The target, a DUF4019 domain-containing protein from Hyphobacterium: MRKFLSALIFWSFLLFSPHADAGQDEMATDAEVREAYDVFLDWLNAYQSEDYHQQWQLTDRRIRTWWPRQRWTDFMQASRRHTGELTSLEVLQAGPIEAETLPCTERGHCYRRGVRYVFLMFRTSYSGVEGELTEYVAMADSGGGWRFGGGNILNRPLGETSVIMTRTDESRYRHSFSQ

The starting design, a 67-residue minibinder: GITLREYNLDVAEDVKEIIERIKRELAQAEKDADGGDPEDIAYIEQLKQDIETLKAAYDELIEKANQ

This is the structural model for those sequences.
């Protein structure tokens, strides 16, 4: 009788926890945004150095189930051959974002609810491509640390999404990374 | 450097060549398969999935080039 009452109280507490409504309770802190950004820089440096094995290791498991490793390497090599080197990168936005606010692909692939994301947006230039690009990334924490979770970077969608960039104030996040 | 459109089309052409290589690998795997062997079936399914993944990437590159 006491064990059942204790289990019911505990279970009821879990059901009414702020975690059930909890995009805000689960959102990345400023320190975690910086950590996610640092992992993204490692991912991008691996790509730039043609270390596609390391780049793959920094990529979230969901993307890994979509991309066979050899096909990821083939695709990254094709991209890297034509971009040349990254010559500039400016952070325009950085901050936590809820999966539900990120769009799904036309094929119905969406960012996963219950995964924490950090949104990063950049202005970039590459030696092989004329002009500047606006690029973005969703870094994911699926329980093993921050990993590349998708975005529109290297001038293409990688992973599951296109991000519609209409509601985030660029100036609000730029100072989160300024030294 | 090349324009963004030219870049997308150049990468798309490279991806198309990879897809055609995999299609040839698939045709050979289907010809060689023992019809009930689970390893042959799994390999054929993997090659089909690889083609679909790369086709999606190709289509996105072409769509981007036309924007």
């Amino acid at each position: 009788m006491r064990k059942f009452l204790s289990a019911l109280i505990f279970w009821s507490f879990l059901l009414f926890s702020p975690h059930a409504d909890a995009g805000q309770d689960e959102m990345a802190t400023d320190a975690e945004v910086r950590e996610a950004y640092d992992v993204f820089l490692d991912w991008l440096n691996a790509y730039q150095s043609e270390d596609y094995h390391q780049q793959w290791q920094l990529t979230d498991r969901r993307i890994r189930t979509w991309w066979p490793r050899q096909r990821w390497t083939d695709f990254m090599q094709a991209s890297r051959r034509h971009t040349g080197e990254l010559t500039s990168l400016e952070v325009l936005q950085a901050g936590p974002i809820e999966a539900e606010t990120l769009p799904c692909t036309e094929r119905g692939h969406c960012y996963r609810r219950g995964v924490r994301y950090v949104f990063l947006m950049f202005r970039t230039s590459y030696s092989g491509v004329e002009g500047e690009l606006t690029e973005y990334v969703a870094m994911a924490d699926s329980g093993g640390g921050w990993r590349f979770g998708g975005g529109n970077i290297l001038n293409r969608p990688l992973g599951e999404t296109s991000v519609i960039m209409t509601r985030t104030d660029e100036s609000r996040y730029r100072h989160s990374f300024s030294q | 450097g090349i324009t963004l459109r030219e870049y997308n089309l150049d990468v798309a052409e490279d991806v198309k060549e990879i897809i055609e290589r995999i299609k040839r690998e698939l045709a050979q795997a289907e010809k060689d398969a023992d019809g009930g062997d689970p390893e042959d079936i799994a390999y054929i399914e993997q090659l089909k999935q690889d083609i679909e993944t790369l086709k999606a990437a190709y289509d996105e590159l072409i769509e981007k080039a036309n924007q």

The target's site combines a helical stretch, including Arg71, Asp74, Phe75 and His82, with loops around Trp67, Val129 and Asn155. The binder lays two helices across it, and its N-terminal loop runs beside the target's Gly128 to Glu130. Residues mentioned with numbers up to 64 are the binder's, and higher ones are the target's.

Structures and binding changes alike come from a model's predictions, not from measurements. Each step is compared with the baseline, the best design so far.

What does Q46S+Q49V do in the second helix? The modelled interaction gets weaker. Gln46 only grazes the target's Pro68 and Gln49 has no steady partner, so their contacts do not explain why the variant lacks a reliable pose.

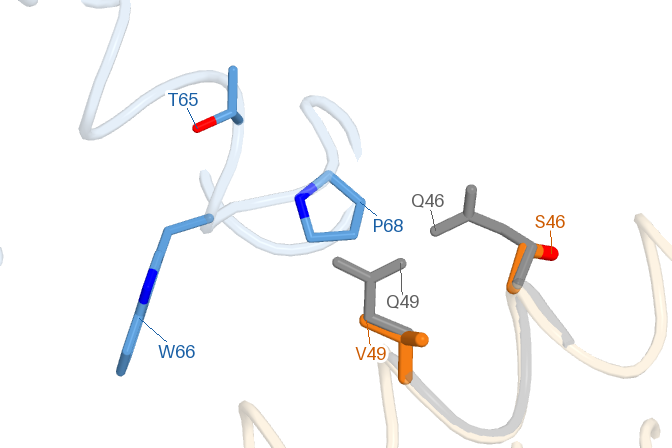
Q46S+Q49V on the baseline pose near Trp66 and Pro68, with old side chains gray, new ones orange and the target blue. The close-ups each come from a single predicted structure, whose polar contacts are dashed; the text goes by what most predictions agree on, which may be fewer bonds.

How does N8L+V11F fare in the first helix? It brings a predicted loss. Leucine cannot make Asn8's hydrogen bond to the target's Asn155, and phenylalanine may be too bulky for Val11's place against Ala78 and His82. With no dependable pose, both explanations remain guesses.

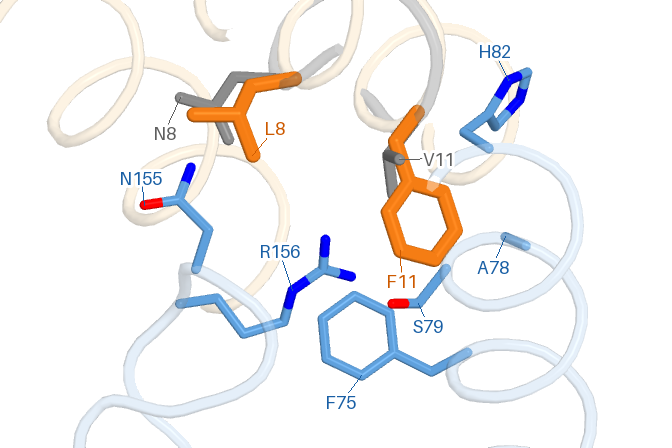
N8L+V11F on the baseline pose near Ala78, His82 and Asn155.

What about G1R+K64M, at opposite ends of the chain? The modelled interaction gets much stronger. Gly1 hardly reaches the target, whereas Arg1 rests on Gly128, Val129 and Glu130 and hydrogen-bonds to the backbone of Tyr126 and Val129. Met64 packs on Asn155, which lysine only brushed. The pose shifts, bringing Ala57 against Trp67 and Leu61 against Phe75. Fuller packing probably helps, though neither edit is isolated. This becomes the baseline.

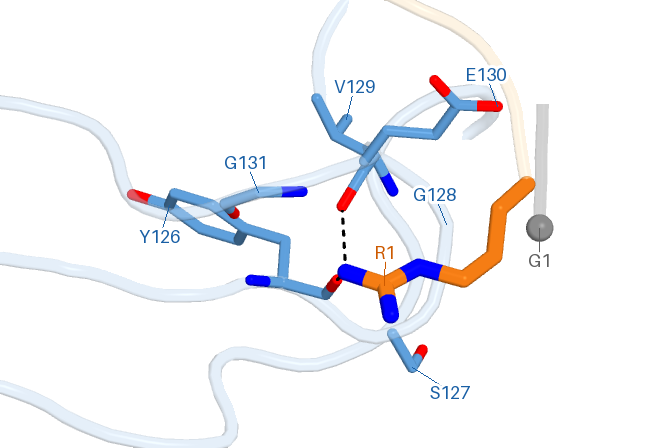
G1R beside Tyr126, Val129 and Glu130.

Where does D14N+M64W lead? The predicted loss is large, and no reliable pose emerges. Asp14 forms a salt bridge with the target's Arg81 and a hydrogen bond with His82, and neutral asparagine cannot keep the bridge. Tryptophan may also crowd Met64's spot on Asn155.

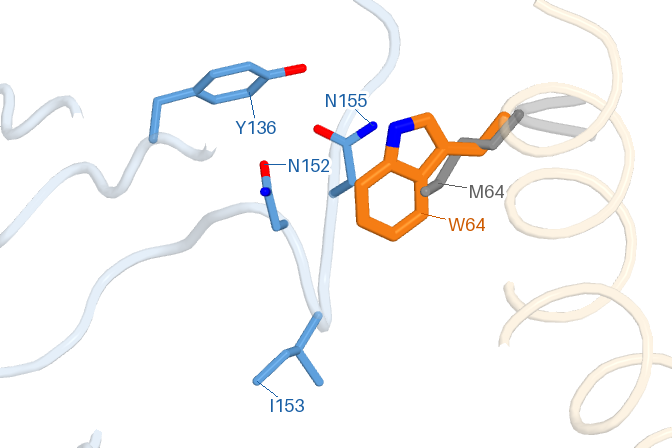
M64W on the baseline pose near Asn152 and Asn155.

What happens with Y7F+A57I, one edit in each helix? The modelled interaction becomes far weaker. Phenylalanine lacks the hydroxyl through which Tyr7 bonds to the target's Ser79 backbone, while isoleucine adds bulk where Ala57 meets Trp67 and Phe75. Either could account for the uncertain pose.

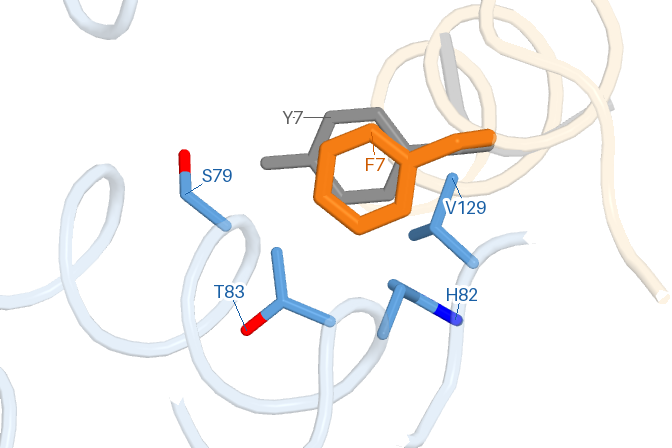
Y7F on the baseline pose among Ser79, His82, Thr83 and Val129.

How does R1Y+L4I turn out? A large predicted loss follows. Tyr1 keeps Arg1's packing but not its hydrogen bonds. Leu4 lay on the target's Leu133, and Ile4 touches Val129 as well, yet the pose shifts and Met64 leaves Asn155. Isoleucine branches close to the backbone and may seat the helix differently.

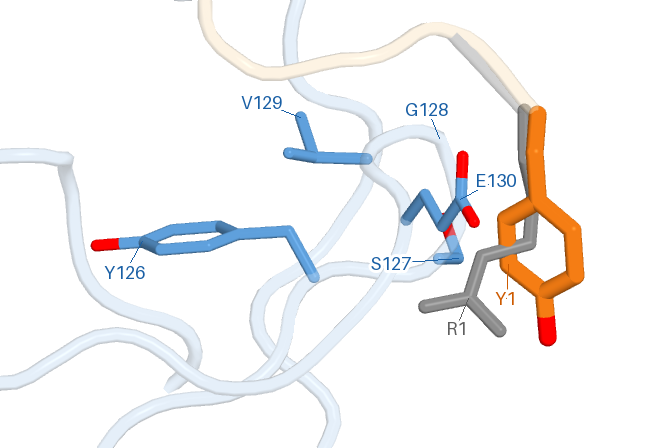
R1Y beside Gly128, Val129 and Glu130, with the old binder laid onto the new pose.

And R1L+L54F? The modelled interaction gets stronger. Leu1 also keeps the packing without Arg1's hydrogen bonds, so those bonds appear dispensable. Phe54 retains leucine's contacts with the target's Trp67 and Arg71 and reaches Phe75, plausibly a good fit for a ring among aromatic neighbors. Glu25 gains a salt bridge to Arg71, although Thr53, Leu61 and Met64 lose contacts. Both edits enter the baseline.

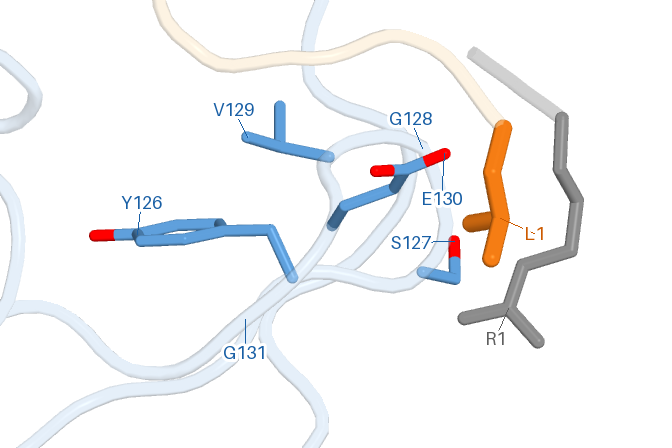
R1L beside Gly128, Val129 and Glu130.

What comes of Y7I+R21Y in the first helix? The predicted loss is severe, with no trustworthy pose. Isoleucine offers neither Tyr7's hydrogen bonds to the target's Ser79 nor its ring against His82 and Thr83. Tyr21 removes a like charge near Arg71 but forfeits Arg21's salt bridge to Asp74.

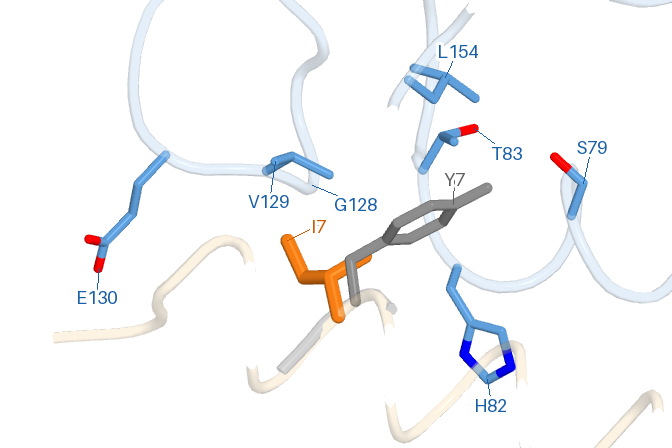
Y7I on the baseline pose among Ser79, His82, Thr83 and Leu154.

What is the effect of L4I+D50N? The modelled interaction weakens sharply. The binder takes a different pose, in which Ile4 only skims the target around Glu130 instead of packing on Leu133 and Asn155. Uncharged Asn50 loses Asp50's salt bridge to Arg71 and finds no steady partner.

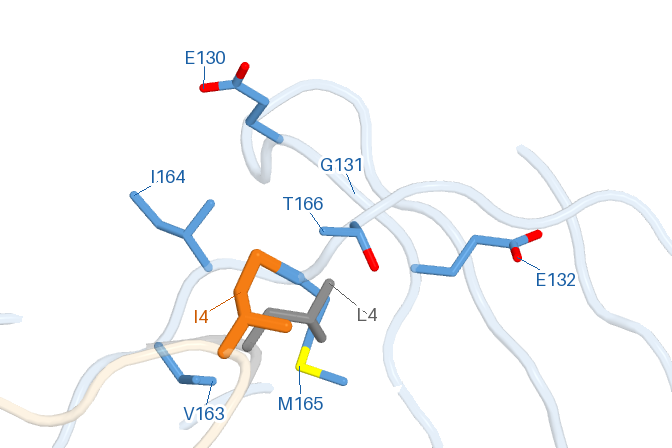
L4I near Glu130, Glu132 and Ile164, with the old binder laid onto the new pose.

How about L4I+E25A? This gives a large predicted loss and no settled pose. Alanine removes Glu25's salt bridge to the target's Arg71, and isoleucine again replaces the leucine lying on Leu133. Its presence in three heavy losses makes L4I suspect, though it is never tested alone.

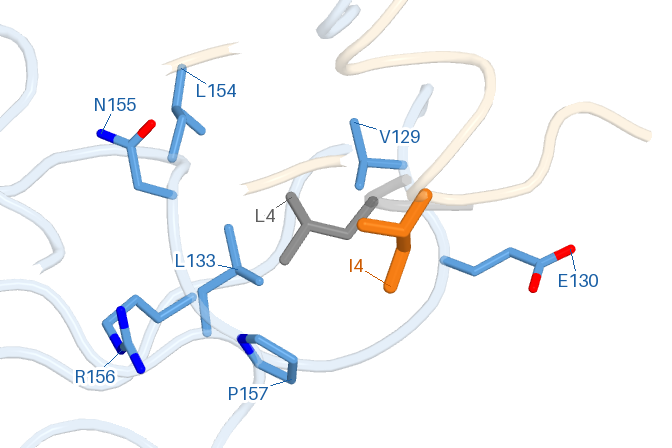
L4I on the baseline pose near Val129, Leu133 and Asn155.

What does D10K+A56W bring? The result is a predicted gain. Lys10 rests on the target's His82 just as aspartate did. Ala56 scarcely touched Arg107, whereas Trp56 spreads over Pro157 and Gly159. Proline and glycine make a good surface for a flat ring, so this added packing is the likelier cause. The baseline takes both edits.

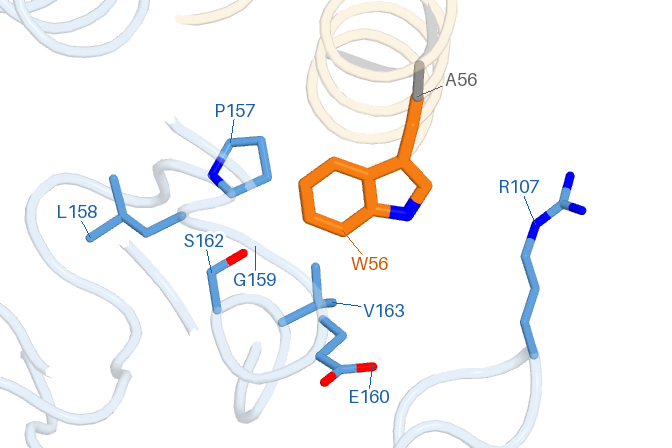
A56W beside Pro157 and Gly159.

What follows from K10E+Q46R? The modelled interaction is essentially unchanged, and the baseline stays. Glu10 packs on the target's His82 as lysine did, suggesting that charge matters little here. Arg46 gives up only a faint touch on Pro68.

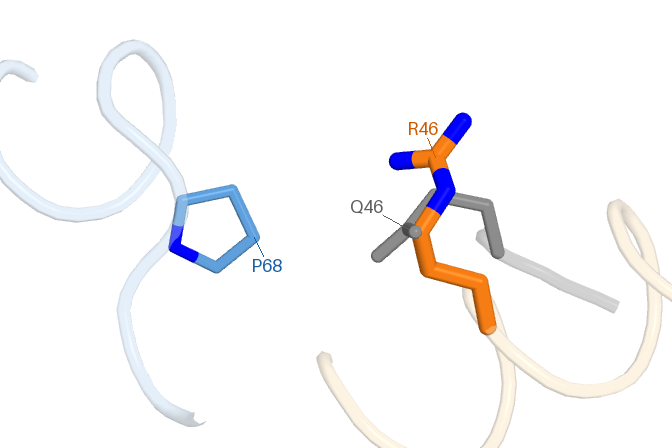
Q46R near Pro68.

How does N8Y+I18R play out? The modelled interaction gets much weaker. Position 8 makes only glancing contact before and after. Arg18 keeps isoleucine's packing on the target's Asp74 and adds a salt bridge, but the pose shifts and Arg21 loses its own bridge to that residue. The two arginines may compete for one partner.

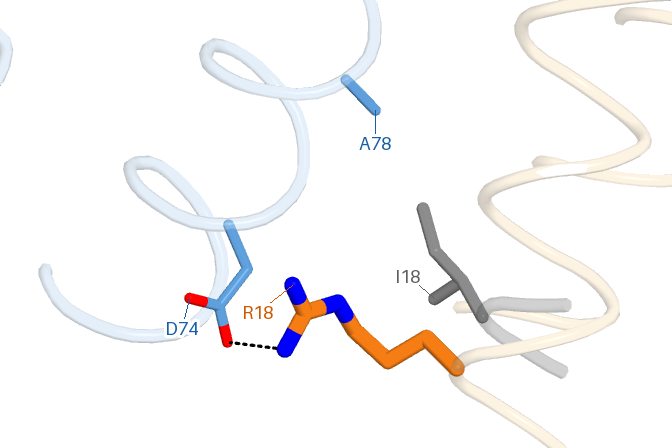
I18R beside Asp74 and Ala78.

What about two methionines, L4M+I18M? They produce a predicted loss. Met4 stays on the target's Leu133 but trades Asn155 for Val129, and Met18 still rests on Asp74. Thr53 gains a hydrogen bond to Trp66's backbone, while Tyr7 loses its bond to Ser79's backbone and Val11 slips off Ser79. The flexible side chains may hold the first helix less precisely.

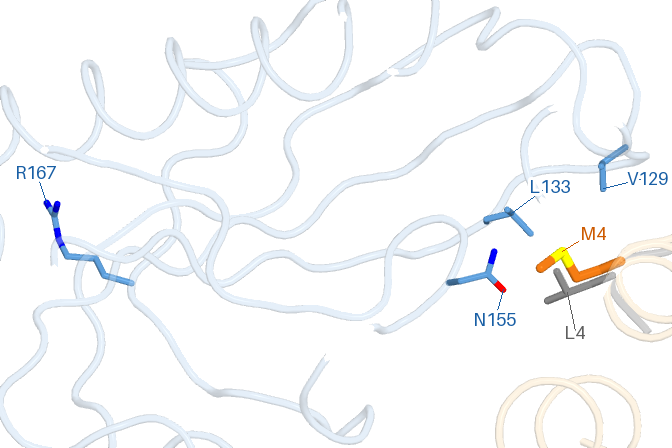
L4M among Val129, Leu133 and Asn155.

Where does F54I+L61N leave the design? There is no clear predicted gain or loss, so the baseline stands. Ile54 only brushes the target surface that Phe54 covered, and position 61 remains marginal. In the shifted pose, Tyr7 loses a hydrogen bond and Glu25 its salt bridge, but Asp50 and Thr53 reach Pro68 and Trp56 reaches Trp66, perhaps compensating.

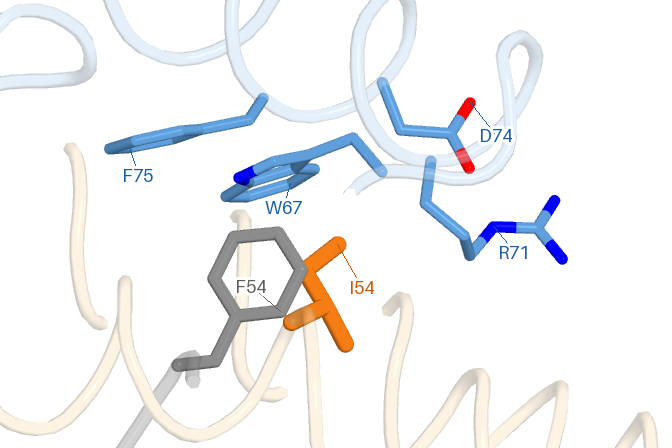
F54I near Trp67, Arg71 and Phe75.

What does I22Q+L61F do? The modelled interaction gets weaker. Phe61 packs on the target's Phe75, which leucine merely grazed, but Gln22 abandons Ile22's contact with Arg71. Glu25's bridge to Arg71 and a Tyr7 hydrogen bond to Ser79 also disappear, apparently outweighing the new packing.

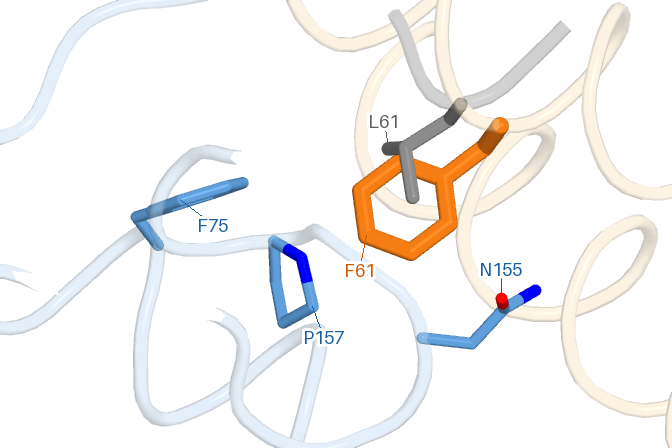
L61F near Phe75, Asn155 and Pro157.

The best design carries G1L+D10K+L54F+A56W+K64M, a large predicted gain over the start, with a confidently modelled interface: LITLREYNLKVAEDVKEIIERIKRELAQAEKDADGGDPEDIAYIEQLKQDIETFKWAYDELIEMANQ

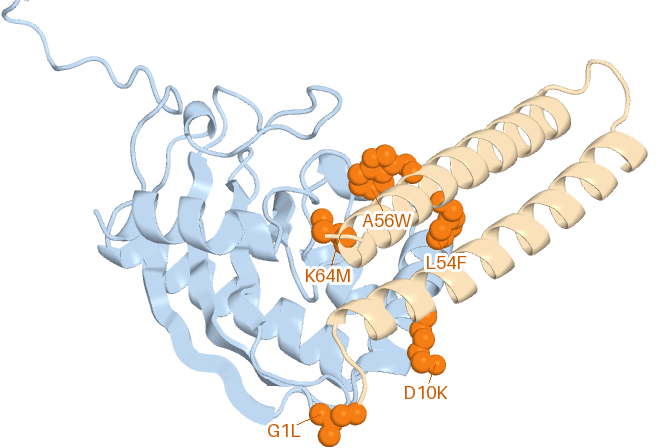
The final complex, with the target pale blue, the binder pale orange and side chains that differ from the start as orange spheres.

What does this target want from a binder? Since the edits come in pairs, single-position preferences are inferences. At the N-terminus, the predictions favor a side chain such as Leu1 on the target's Gly128 to Glu130, beside Ile2's backbone hydrogen bonds, and Leu4 on Leu133. Along the first helix they favor Tyr7, with its ring on His82 and its hydroxyl at Ser79, plus compact, nonpolar Val11, Ile18 and Ile22. Charges should complement the target's: Asp14 for Arg81, Arg21 for Asp74, and Glu25 and Asp50 for Arg71.

On the second helix, the predictions favor Trp56 over the target's Pro157 and Gly159, small Ala57 against Trp67 and Phe75, and Met64 at Asn155. Phe54 fits well, though a variant with isoleucine does about as well, and position 10 accepts either charge. The changes to avoid are those that accompany predicted losses: replacing Leu4 or Tyr7, neutralizing the salt bridges, adding bulk at 11, 57 or 64, and placing a second arginine beside the target's Asp74.